# Shaping an antibody interface on a cold-shock protein

The target is a cold-shock protein, from a family of small beta-barrels that bind single-stranded nucleic acids.

Target sequence: MATGTVKWFNAEKGFGFIAPDDGSADVFAHYSAIASSGYKSLDENQKVEFEVTQGPKGPQAENIRAL

The binder is an antibody Fv, starting from: VH: QVQLVQSGAEVKKPGSSVKVSCKAFGGTSKAFLFSWVRQAPGQGLEWMGRIDDLFDITNYAQKFQGRVTLIADKSTNTAYMELSSLRSEDTAVYYCAGVLIPSPPKLDEIWGQGTMVTVSS VL: DIQMTQSPSSLSASVGDRVTITCRASQGVYDVLAWYQQKPEKAPKSLIYAASKLQSGVPSRFSGSGSGTDFTLTISSLQPEDFATYYCQQSGLGISTFGGGTKVEIK

Folding the sequences together gives this model.
């Protein structure tokens, strides 16, 4: 489980990036990875917790939750 | 600088299938997703679906579920849309649109020139 | 899928007029609403995203407003090059829907 801050998220296209608090590489965020039943978007500078997995193009987030 | 070039016009019989290609040229950015939109003569825009190339996730408009298949070929930077069981009301111009990230956080949406598909008996 | 009701379906106006086009979503879509312009025999062109943000290179006479279910595109002073059909598009959770379009004709 990691924490970080949303750098940006484009709600129309459904993806963005998270900057981890530990200073590791930015993590890709897809709308389908947001752990919310009704709200699947993120705001710039939103604090989040998430799991990091390795995707085809690098690290990506799973189980993204607002803090 | 980046262009999406679609395959040429097609004339099809009812009951057949059509496969339209959409290839990205120029630049080094790969598209993150491709969307497909059609427009029947004199009618409005109709969203068909999208394929999120990086995530291998595909979403279809309910109207086309079961008849449309979207494919992305990452090695050739080409997207395909296949529509089966064609009817006369499928006569339309079919557009692809691609989303790129040339400079984060900026997104570019680039449209192809359109492909006319005519379904007639 | 969310339904988008766009009105009017067509309008006629003079150069310099203020033009207002509306879209209503069948359920809330937050601000995830775009506006497109399409000229005959051309692909659509994006004008506005996130309900109110202008795309790069779009003249400032275009503006968008609204959130939730009710959205408006305004052209503050119609120009000859604004003859086109305008579409709203909602997006969310990977699914999109266009409104029926508004054809703007100049008298």
């Amino acid at each position: 489980m990691a924490t970080g801050t949303v750098k940006w998220f484009n709600a129309e296209k459904g993806f963005g990036f998270i900057a981890p608090d530990d200073g590791s590489a930015d993590v890709f965020a897809h709308y389908s990875a947001i752990a919310s039943s009704g709200y699947k978007s993120l705001d710039e500078n939103q604090k989040v917790e998430f799991e990091v997995t390795q995707g085809p193009k690098g690290p990506q987030a799973e189980n993204i939750r607002a803090l | 600088q980046v262009q999406l070039v679609q395959s040429g016009a097609e004339v099809k019989k009812p009951g057949s299938s059509v496969k339209v290609s959409c290839k990205a040229f120029g630049g080094t950015s790969k598209a993150f997703l491709f969307s497909w939109v059609r427009q029947a003569p004199g009618q409005g825009l109709e969203w068909m679906g999208r394929i999120d190339d990086l995530f291998d996730i595909t979403n279809y408009a309910q109207k086309f579920q079961g008849r449309v298949t979207l494919i992305a070929d990452k090695s050739t930077n080409t997207a395909y849309m296949e529509l089966s069981s064609l009817r006369s009301e499928d006569t339309a111009v079919y557009y692809c649109a691609g989303v790129l990230i040339p400079s984060p956080p900026k997104l570019d949406e680039i449209w192809g020139q359109g492909t006319m598909v005519t379904v007639s008996s | 899928d969310i339904q988008m009701t766009q009105s009017p379906s067509s309008l006629s106006a003079s150069v310099g007029d203020r033009v207002t086009i509306t879209c209503r979503a069948s359920q809330g879509v937050y601000d995830v609403l775009a506006w497109y312009q399409q000229k005959p025999e051309k692909a659509p062109k994006s004008l506005i995203y996130a309900a109110s943000k202008l795309q790069s290179g779009v003249p400032s006479r275009f503006s968008g407003s609204g959130s939730g279910t009710d959205f408006t595109l305004t052209i503050s002073s119609l120009q000859p090059e604004d003859f086109a059909t305008y579409y709203c598009q909602q997006s969310g959770l990977g699914i999109s829907t266009f409104g029926g379009g508004t054809k703007v004709e100049i008298k």

The site centers on aromatic residues in the target's strands: Trp8, Phe15, Phe17, Phe28 and His30. Around them lie Tyr31 and loops carrying Glu12, Lys13, Tyr39 and Lys57. Target residues have no prefix, while H: and L: mark the binder's heavy and light chains, numbered sequentially rather than by an antibody scheme.

All structures and binding outcomes here are computer predictions, not measurements. Each mutant is built on, and compared with, the working design, meaning the best so far.

## 1. Light chain 49

Swapping L:tyrosine 49 to serine leaves the ranking about level, and the working design stays. This framework position only grazes Glu12 with either side chain, so the ring seems to contribute little here.

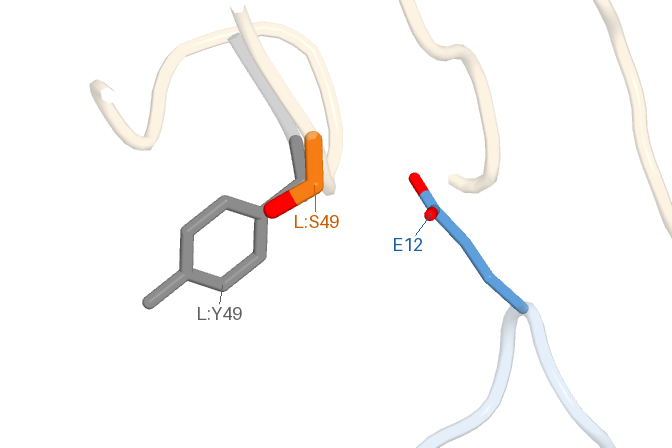
L:tyrosine 49 to serine beside Glu12, with the old side chain gray, the new one orange and the target blue. These views use one predicted model apiece and draw its polar contacts as dashes; the description keeps to bonds found in a majority of the models.

## 2. Heavy 102 and 105, light 94

This mutant combines H:proline 102 to glycine, H:proline 105 to glutamate and L:glycine 94 to tyrosine. It ranks higher and becomes the working design.

In CDR-L3, glycine hardly reached Tyr31, whereas L:Tyr94 lies against Gly14, Tyr31 and Tyr39 and hydrogen-bonds to the Lys40 backbone. In CDR-H3, H:Gly102 comes close to the target's phenylalanines, and H:Glu105 keeps proline's contact with Trp8 while adding a backbone hydrogen bond to Lys13. Filling space with an aromatic ring and loosening a proline-rich loop could both help, but their effects cannot be separated.

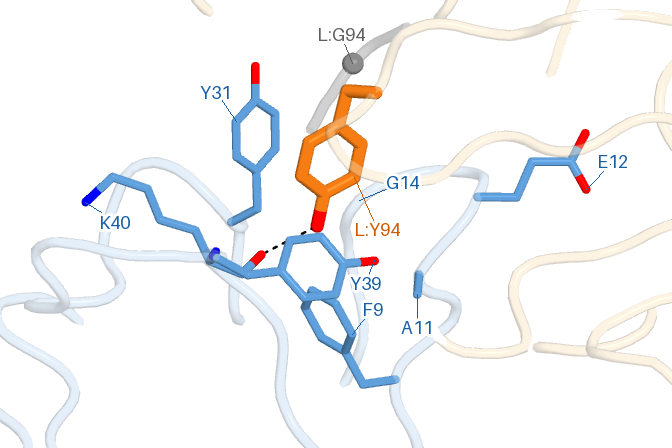
L:glycine 94 to tyrosine near Gly14, Tyr31, Tyr39 and Lys40, with the old binder laid onto the new pose.

## 3. Light chain 93

With L:leucine 93 to asparagine, the mutant ranks higher, and the swap is kept. Leucine rested against Tyr39, while asparagine only skims it, so the contacts do not explain the gain. A polar side chain may better suit this part of CDR-L3 or its shape.

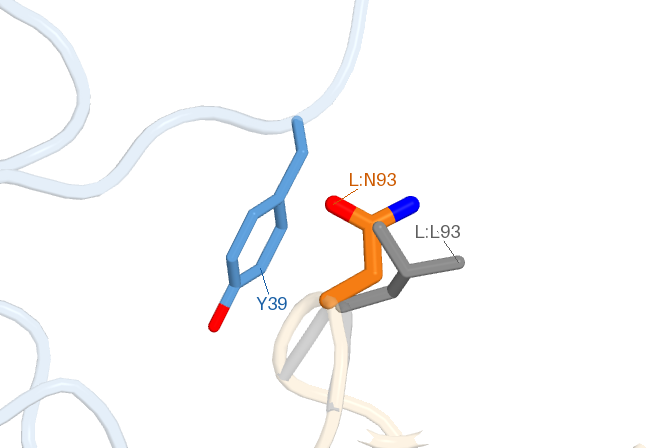
L:leucine 93 to asparagine next to Tyr39.

## 4. Heavy 55 and 100, light 32

Together, H:phenylalanine 55 to tyrosine, H:leucine 100 to phenylalanine and L:valine 32 to methionine rank far lower and are dropped.

In CDR-H2, H:Tyr55 keeps the His30 contact, adds Phe28 and hydrogen-bonds to Gln60. However, H:Phe100 loses leucine's light touch on Phe15, and the longer L:Met32 in CDR-L1 trades Glu12 for Tyr39. H:Ile101 also leaves Phe28. The added bulk may disturb the fit more than the new bond repays.

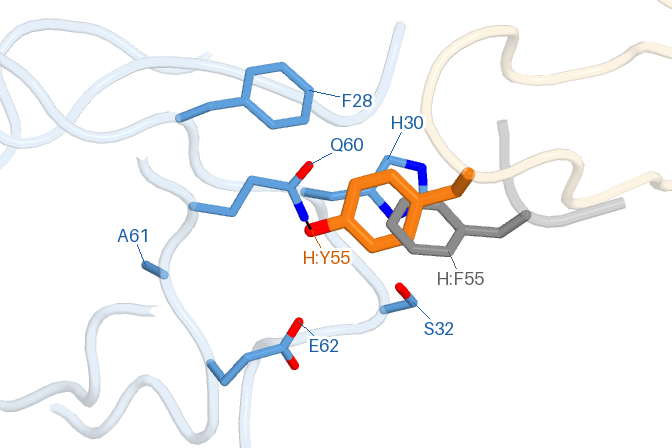
H:phenylalanine 55 to tyrosine near Phe28, His30 and Gln60.

## 5. Heavy 55, 101 and 103

The swaps are H:phenylalanine 55 to leucine, H:isoleucine 101 to tyrosine and H:serine 103 to arginine. The mutant ranks lower and is set aside.

H:Leu55 still meets His30, and H:Arg103 merely brushes Trp8. Isoleucine lay on Phe15 and Phe28, but H:Tyr101 reaches Phe17, Phe28 and Lys57. Losing Phe15 may matter, as may the loss of H:Leu107's backbone bond to Lys13.

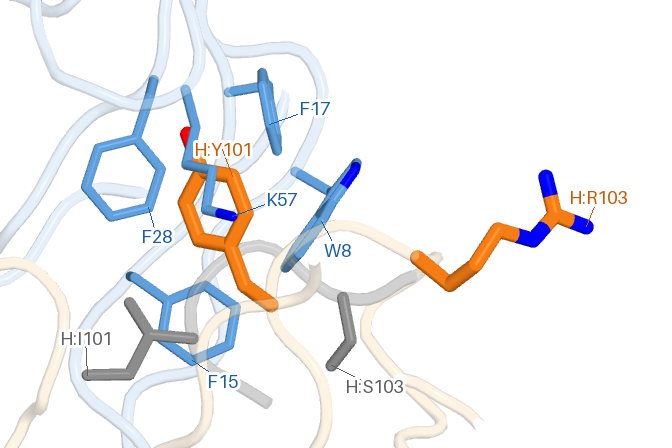
H:isoleucine 101 to tyrosine and H:serine 103 to arginine near Trp8, Phe15, Phe17, Phe28 and Lys57.

## 6. Light chain 49

Tried on the current working design, L:tyrosine 49 to serine ranks lower and is not kept. Tyrosine now grazes Asn10 and Glu12, and serine only Glu12. Elsewhere, hydrogen bonds from H:Arg50 to the Glu12 backbone and from H:Leu107 to Lys13 disappear. The effect looks indirect, and the contrast with mutant 1 suggests it depends on the surrounding sequence.

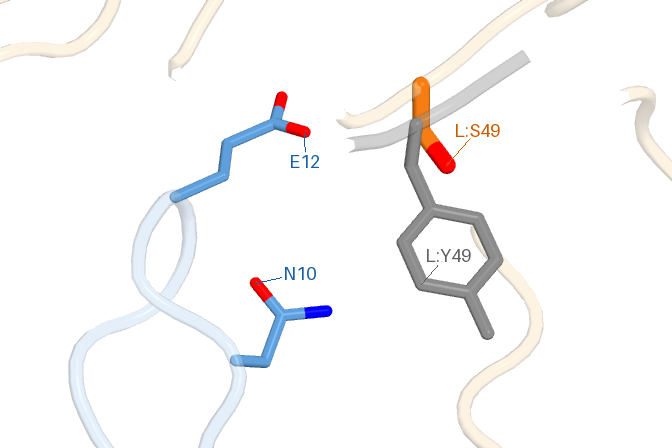
L:tyrosine 49 to serine beside Asn10 and Glu12.

## 7. Heavy 57, light 32 and 53

Combining H:isoleucine 57 to leucine, L:valine 32 to histidine and L:lysine 53 to arginine gives a far lower ranking, so the working design stands.

Position H:57 remains marginal. L:His32 hydrogen-bonds to Tyr39 but gives up valine's contact with Glu12. In CDR-L2, L:Arg53 fails to keep lysine's salt bridge with Glu44, despite having the same charge. Either loss could contribute.

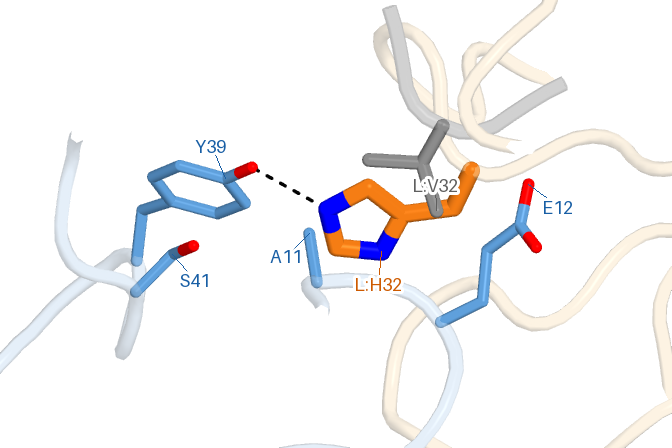
L:valine 32 to histidine near Ala11, Glu12 and Tyr39.

## 8. Light chain 93

On its own, L:asparagine 93 to valine ranks far lower, so asparagine stays. Valine makes no lasting target contact, and the two hydrogen bonds lost in mutant 6 vanish again, although H:Glu109 gains a salt bridge with Lys13. Asparagine has now outranked both leucine and valine. Its polarity, or its tolerance of unusual backbone angles, may support the loop.

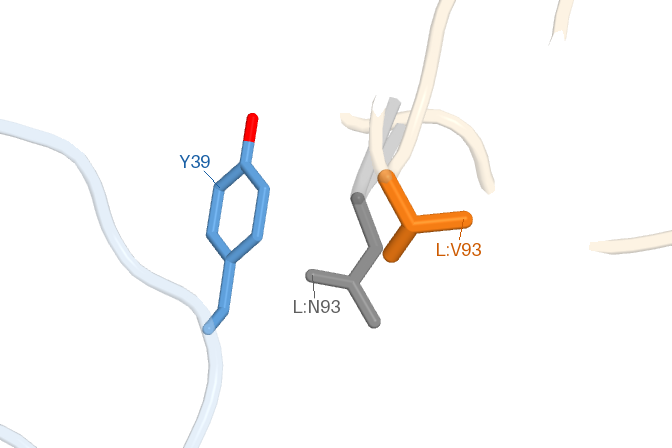
L:asparagine 93 to valine next to Tyr39.

## 9. Heavy 101, light 32 and 91

Here H:isoleucine 101 to lysine joins L:valine 32 to leucine and L:serine 91 to aspartate. The mutant ranks far lower and is discarded.

No reliable binding arrangement is predicted, leaving only the old contacts as clues. Lysine would bring charge to the nonpolar Phe15 and Phe28. Valine and serine both lay against Glu12, where leucine might crowd and aspartate might repel.

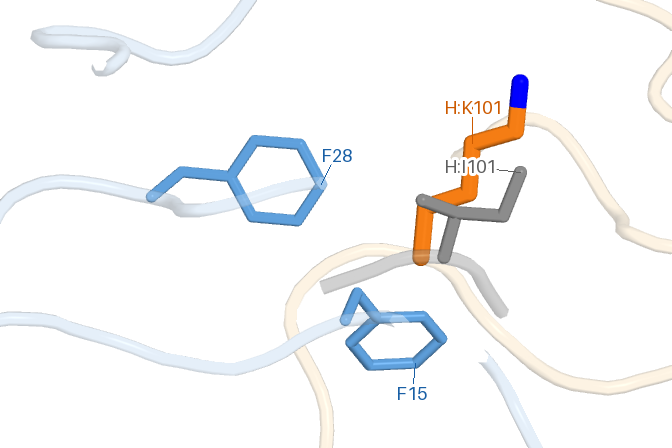
H:isoleucine 101 to lysine near Phe15 and Phe28, with the mutant laid onto the earlier pose.

## 10. Heavy 101 and 103, light 32 and 94

This mutant carries H:isoleucine 101 to valine, H:serine 103 to asparagine, L:valine 32 to alanine and L:tyrosine 94 to leucine. It ranks far lower, and nothing carries forward.

Its placement on the target is uncertain. H:Ser103 was peripheral, but the other swaps shrink side chains that lay against Phe15 and Phe28, Ala11 and Glu12, and Gly14 and Tyr31. Leucine also lacks a hydroxyl to offer the Lys40 backbone. The combined loss of fit is a plausible cause.

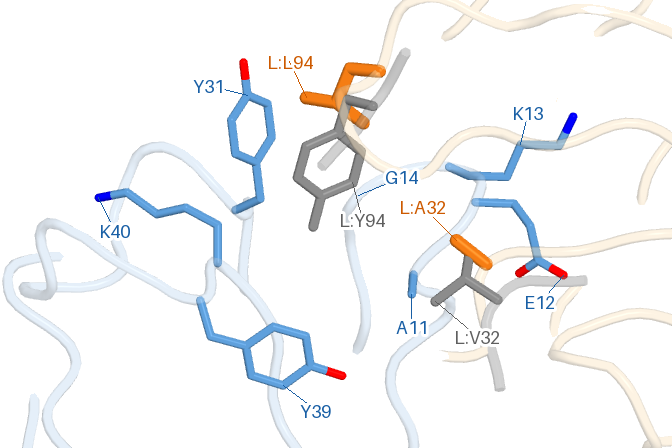
L:tyrosine 94 to leucine and L:valine 32 to alanine near Ala11, Glu12, Gly14, Tyr31 and Lys40.

## 11. Heavy 31 and 55, light 49 and 92

With H:alanine 31 to serine, H:phenylalanine 55 to glutamine, L:tyrosine 49 to serine and L:glycine 92 to leucine, the mutant ranks higher. All four enter the working design.

H:Gln55 keeps the His30 contact and hydrogen-bonds to Gln60, a natural partner for an amide. L:Leu92 settles against Tyr39, where glycine had no steady contact. H:Ser31 in CDR-H1 just reaches Lys57, and L:Ser49 grazes Glu12. Elsewhere, H:Asn59 bonds to Tyr31, H:Pro104 meets Phe17 and H:Glu109 pairs with Lys13, though H:Arg50 loses its Glu12 bond. No swap can claim the gain alone, and L:Ser49 may simply be tolerated.

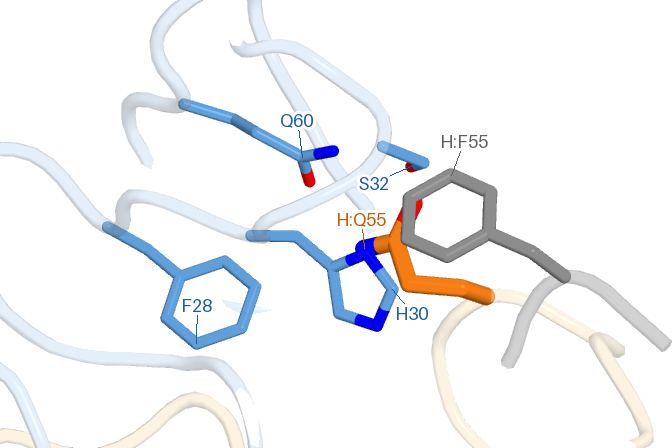
H:phenylalanine 55 to glutamine near Phe28, His30 and Gln60.

## 12. Heavy 100 and 101, light 31 and 91

The combination of H:leucine 100 to arginine, H:isoleucine 101 to tyrosine, L:aspartate 31 to valine and L:serine 91 to aspartate ranks far lower and is dropped.

The prediction settles on no dependable complex. Both heavy-chain positions faced Phe15, and both light-chain positions lay near Glu12. As in mutant 9, charge beside the aromatic patch and an acid next to Glu12 are suspects, neither tested alone.

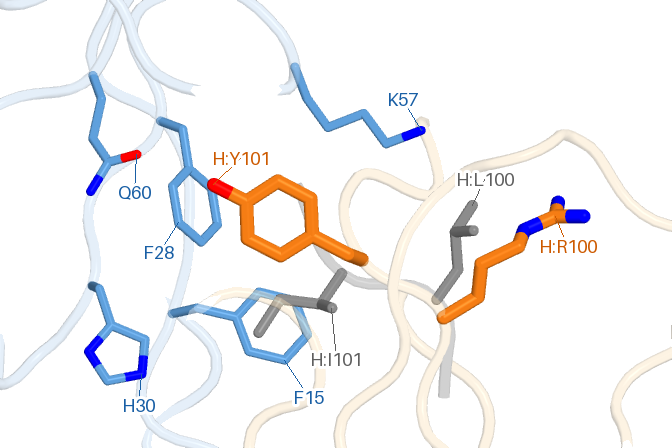
H:isoleucine 101 to tyrosine and H:leucine 100 to arginine near Phe15 and Phe28, with the mutant laid onto the earlier pose.

## 13. Heavy 54, 59 and 99, light 34

Next come H:leucine 54 to isoleucine, H:asparagine 59 to alanine, H:valine 99 to isoleucine and L:alanine 34 to lysine. The ranking is far lower, leaving the working design unchanged.

H:Ile54 keeps Phe28 and Pro56 and adds Lys57. H:Ala59 cannot maintain the hydrogen bond to Tyr31, and H:Ile99 retains Lys13 but loses Phe15. L:Lys34 reaches Glu12 without forming a salt bridge, while L:Ser91 loses that contact. The H:Glu109 salt bridge also goes, so the damage may be spread widely.

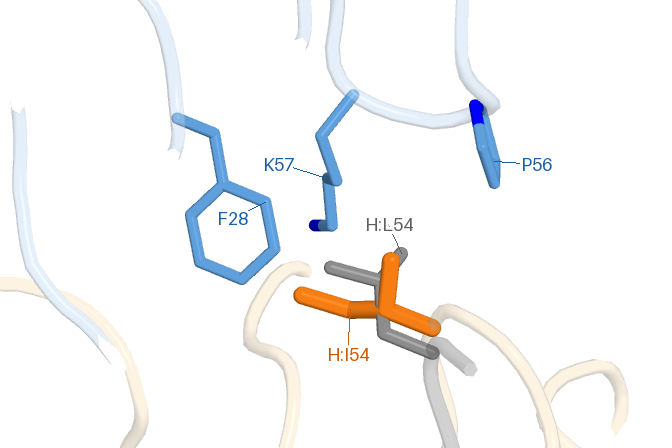
H:leucine 54 to isoleucine near Phe28, Pro56 and Lys57.

## 14. Heavy 31, 33, 52 and 55

Swapping H:serine 31 to glutamate, H:leucine 33 to valine, H:aspartate 52 to serine and H:glutamine 55 to leucine ranks far lower, and none is kept.

H:Glu31 forms no salt bridge with nearby Lys57, and H:Val33 contacts Phe15 instead of Lys13. H:Ser52 and H:Leu55 both touch His30, but the hydrogen bonds from aspartate to His30 and from glutamine to Gln60 are gone. This polar edge seems to need more than simple contact.

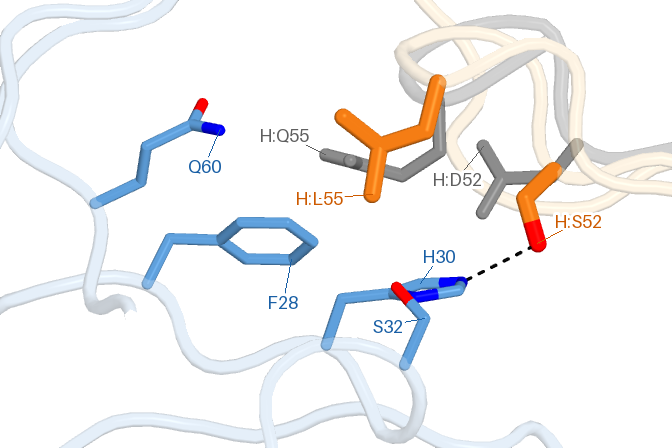
H:glutamine 55 to leucine and H:aspartate 52 to serine near His30 and Gln60.

## 15. Heavy 54, light 32 and 33

With H:leucine 54 to histidine, L:valine 32 to methionine and L:leucine 33 to proline, the mutant ranks far lower and is set aside.

H:His54 holds Phe28 but trades Pro56 for Lys57. L:Met32 only skims Ala11 and Glu12, where valine sat snugly, and L:Pro33 loses leucine's faint Glu12 contact. Proline may also distort CDR-L1.

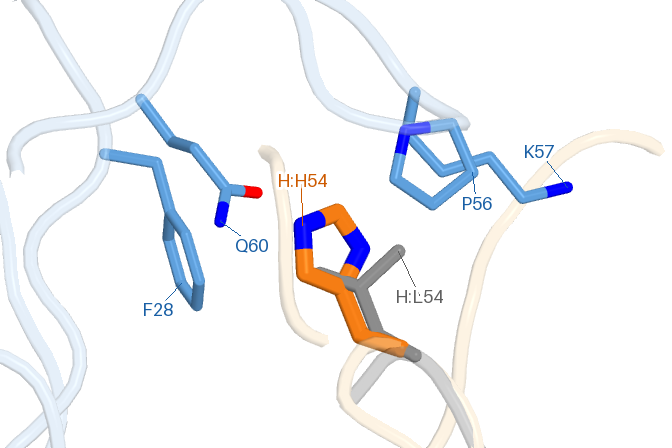
H:leucine 54 to histidine near Phe28, Pro56 and Lys57.

## What this target wants

The best design is mutant 11, which includes the swaps from mutants 2 and 3. It ranks far higher than the start, with a confidently predicted interface.

Final sequence: VH: QVQLVQSGAEVKKPGSSVKVSCKAFGGTSKSFLFSWVRQAPGQGLEWMGRIDDLQDITNYAQKFQGRVTLIADKSTNTAYMELSSLRSEDTAVYYCAGVLIGSPEKLDEIWGQGTMVTVSS VL: DIQMTQSPSSLSASVGDRVTITCRASQGVYDVLAWYQQKPEKAPKSLISAASKLQSGVPSRFSGSGSGTDFTLTISSLQPEDFATYYCQQSLNYISTFGGGTKVEIK

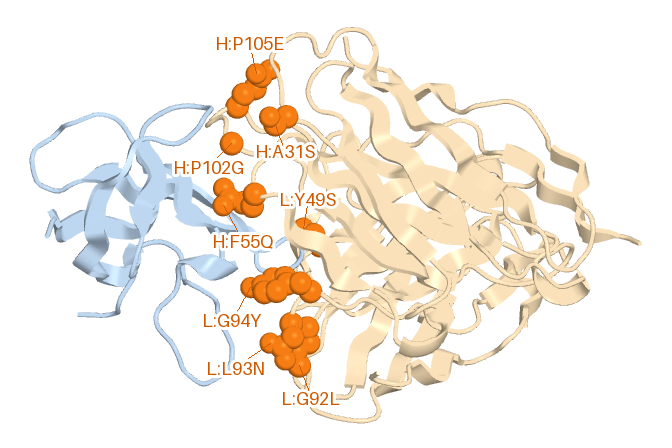
The final complex, with the target pale blue, the binder pale orange and side chains that differ from the start as orange spheres.

The predictions favor moderately sized nonpolar side chains over the aromatic face: H:Val99 on Phe15, H:Ile101 on Phe15 and Phe28, H:Leu54 on Phe28 and Pro56, and H:Pro104 on Phe17. Around that face they favor polar partners: H:Asp52 for His30, H:Gln55 for Gln60, H:Asn59 for Tyr31, and H:Arg50 and H:Glu109 for Lys13's backbone and charge.

In the light chain, they favor compact L:Val32 and L:Ser91 against Glu12, nonpolar L:Leu92 on Tyr39, and L:Tyr94 lying against Tyr31 while bonding to the Lys40 backbone. The clearest single-position preference is polar L:Asn93, although it hardly meets the target.

The predictions argue against leucine or valine at L:93. More tentatively, because these swaps came in groups, they disfavor replacing L:Val32 or H:Ile101, adding charge near Phe15, placing an acid at L:91, and removing the hydrogen bonds to His30, Tyr31 and Gln60.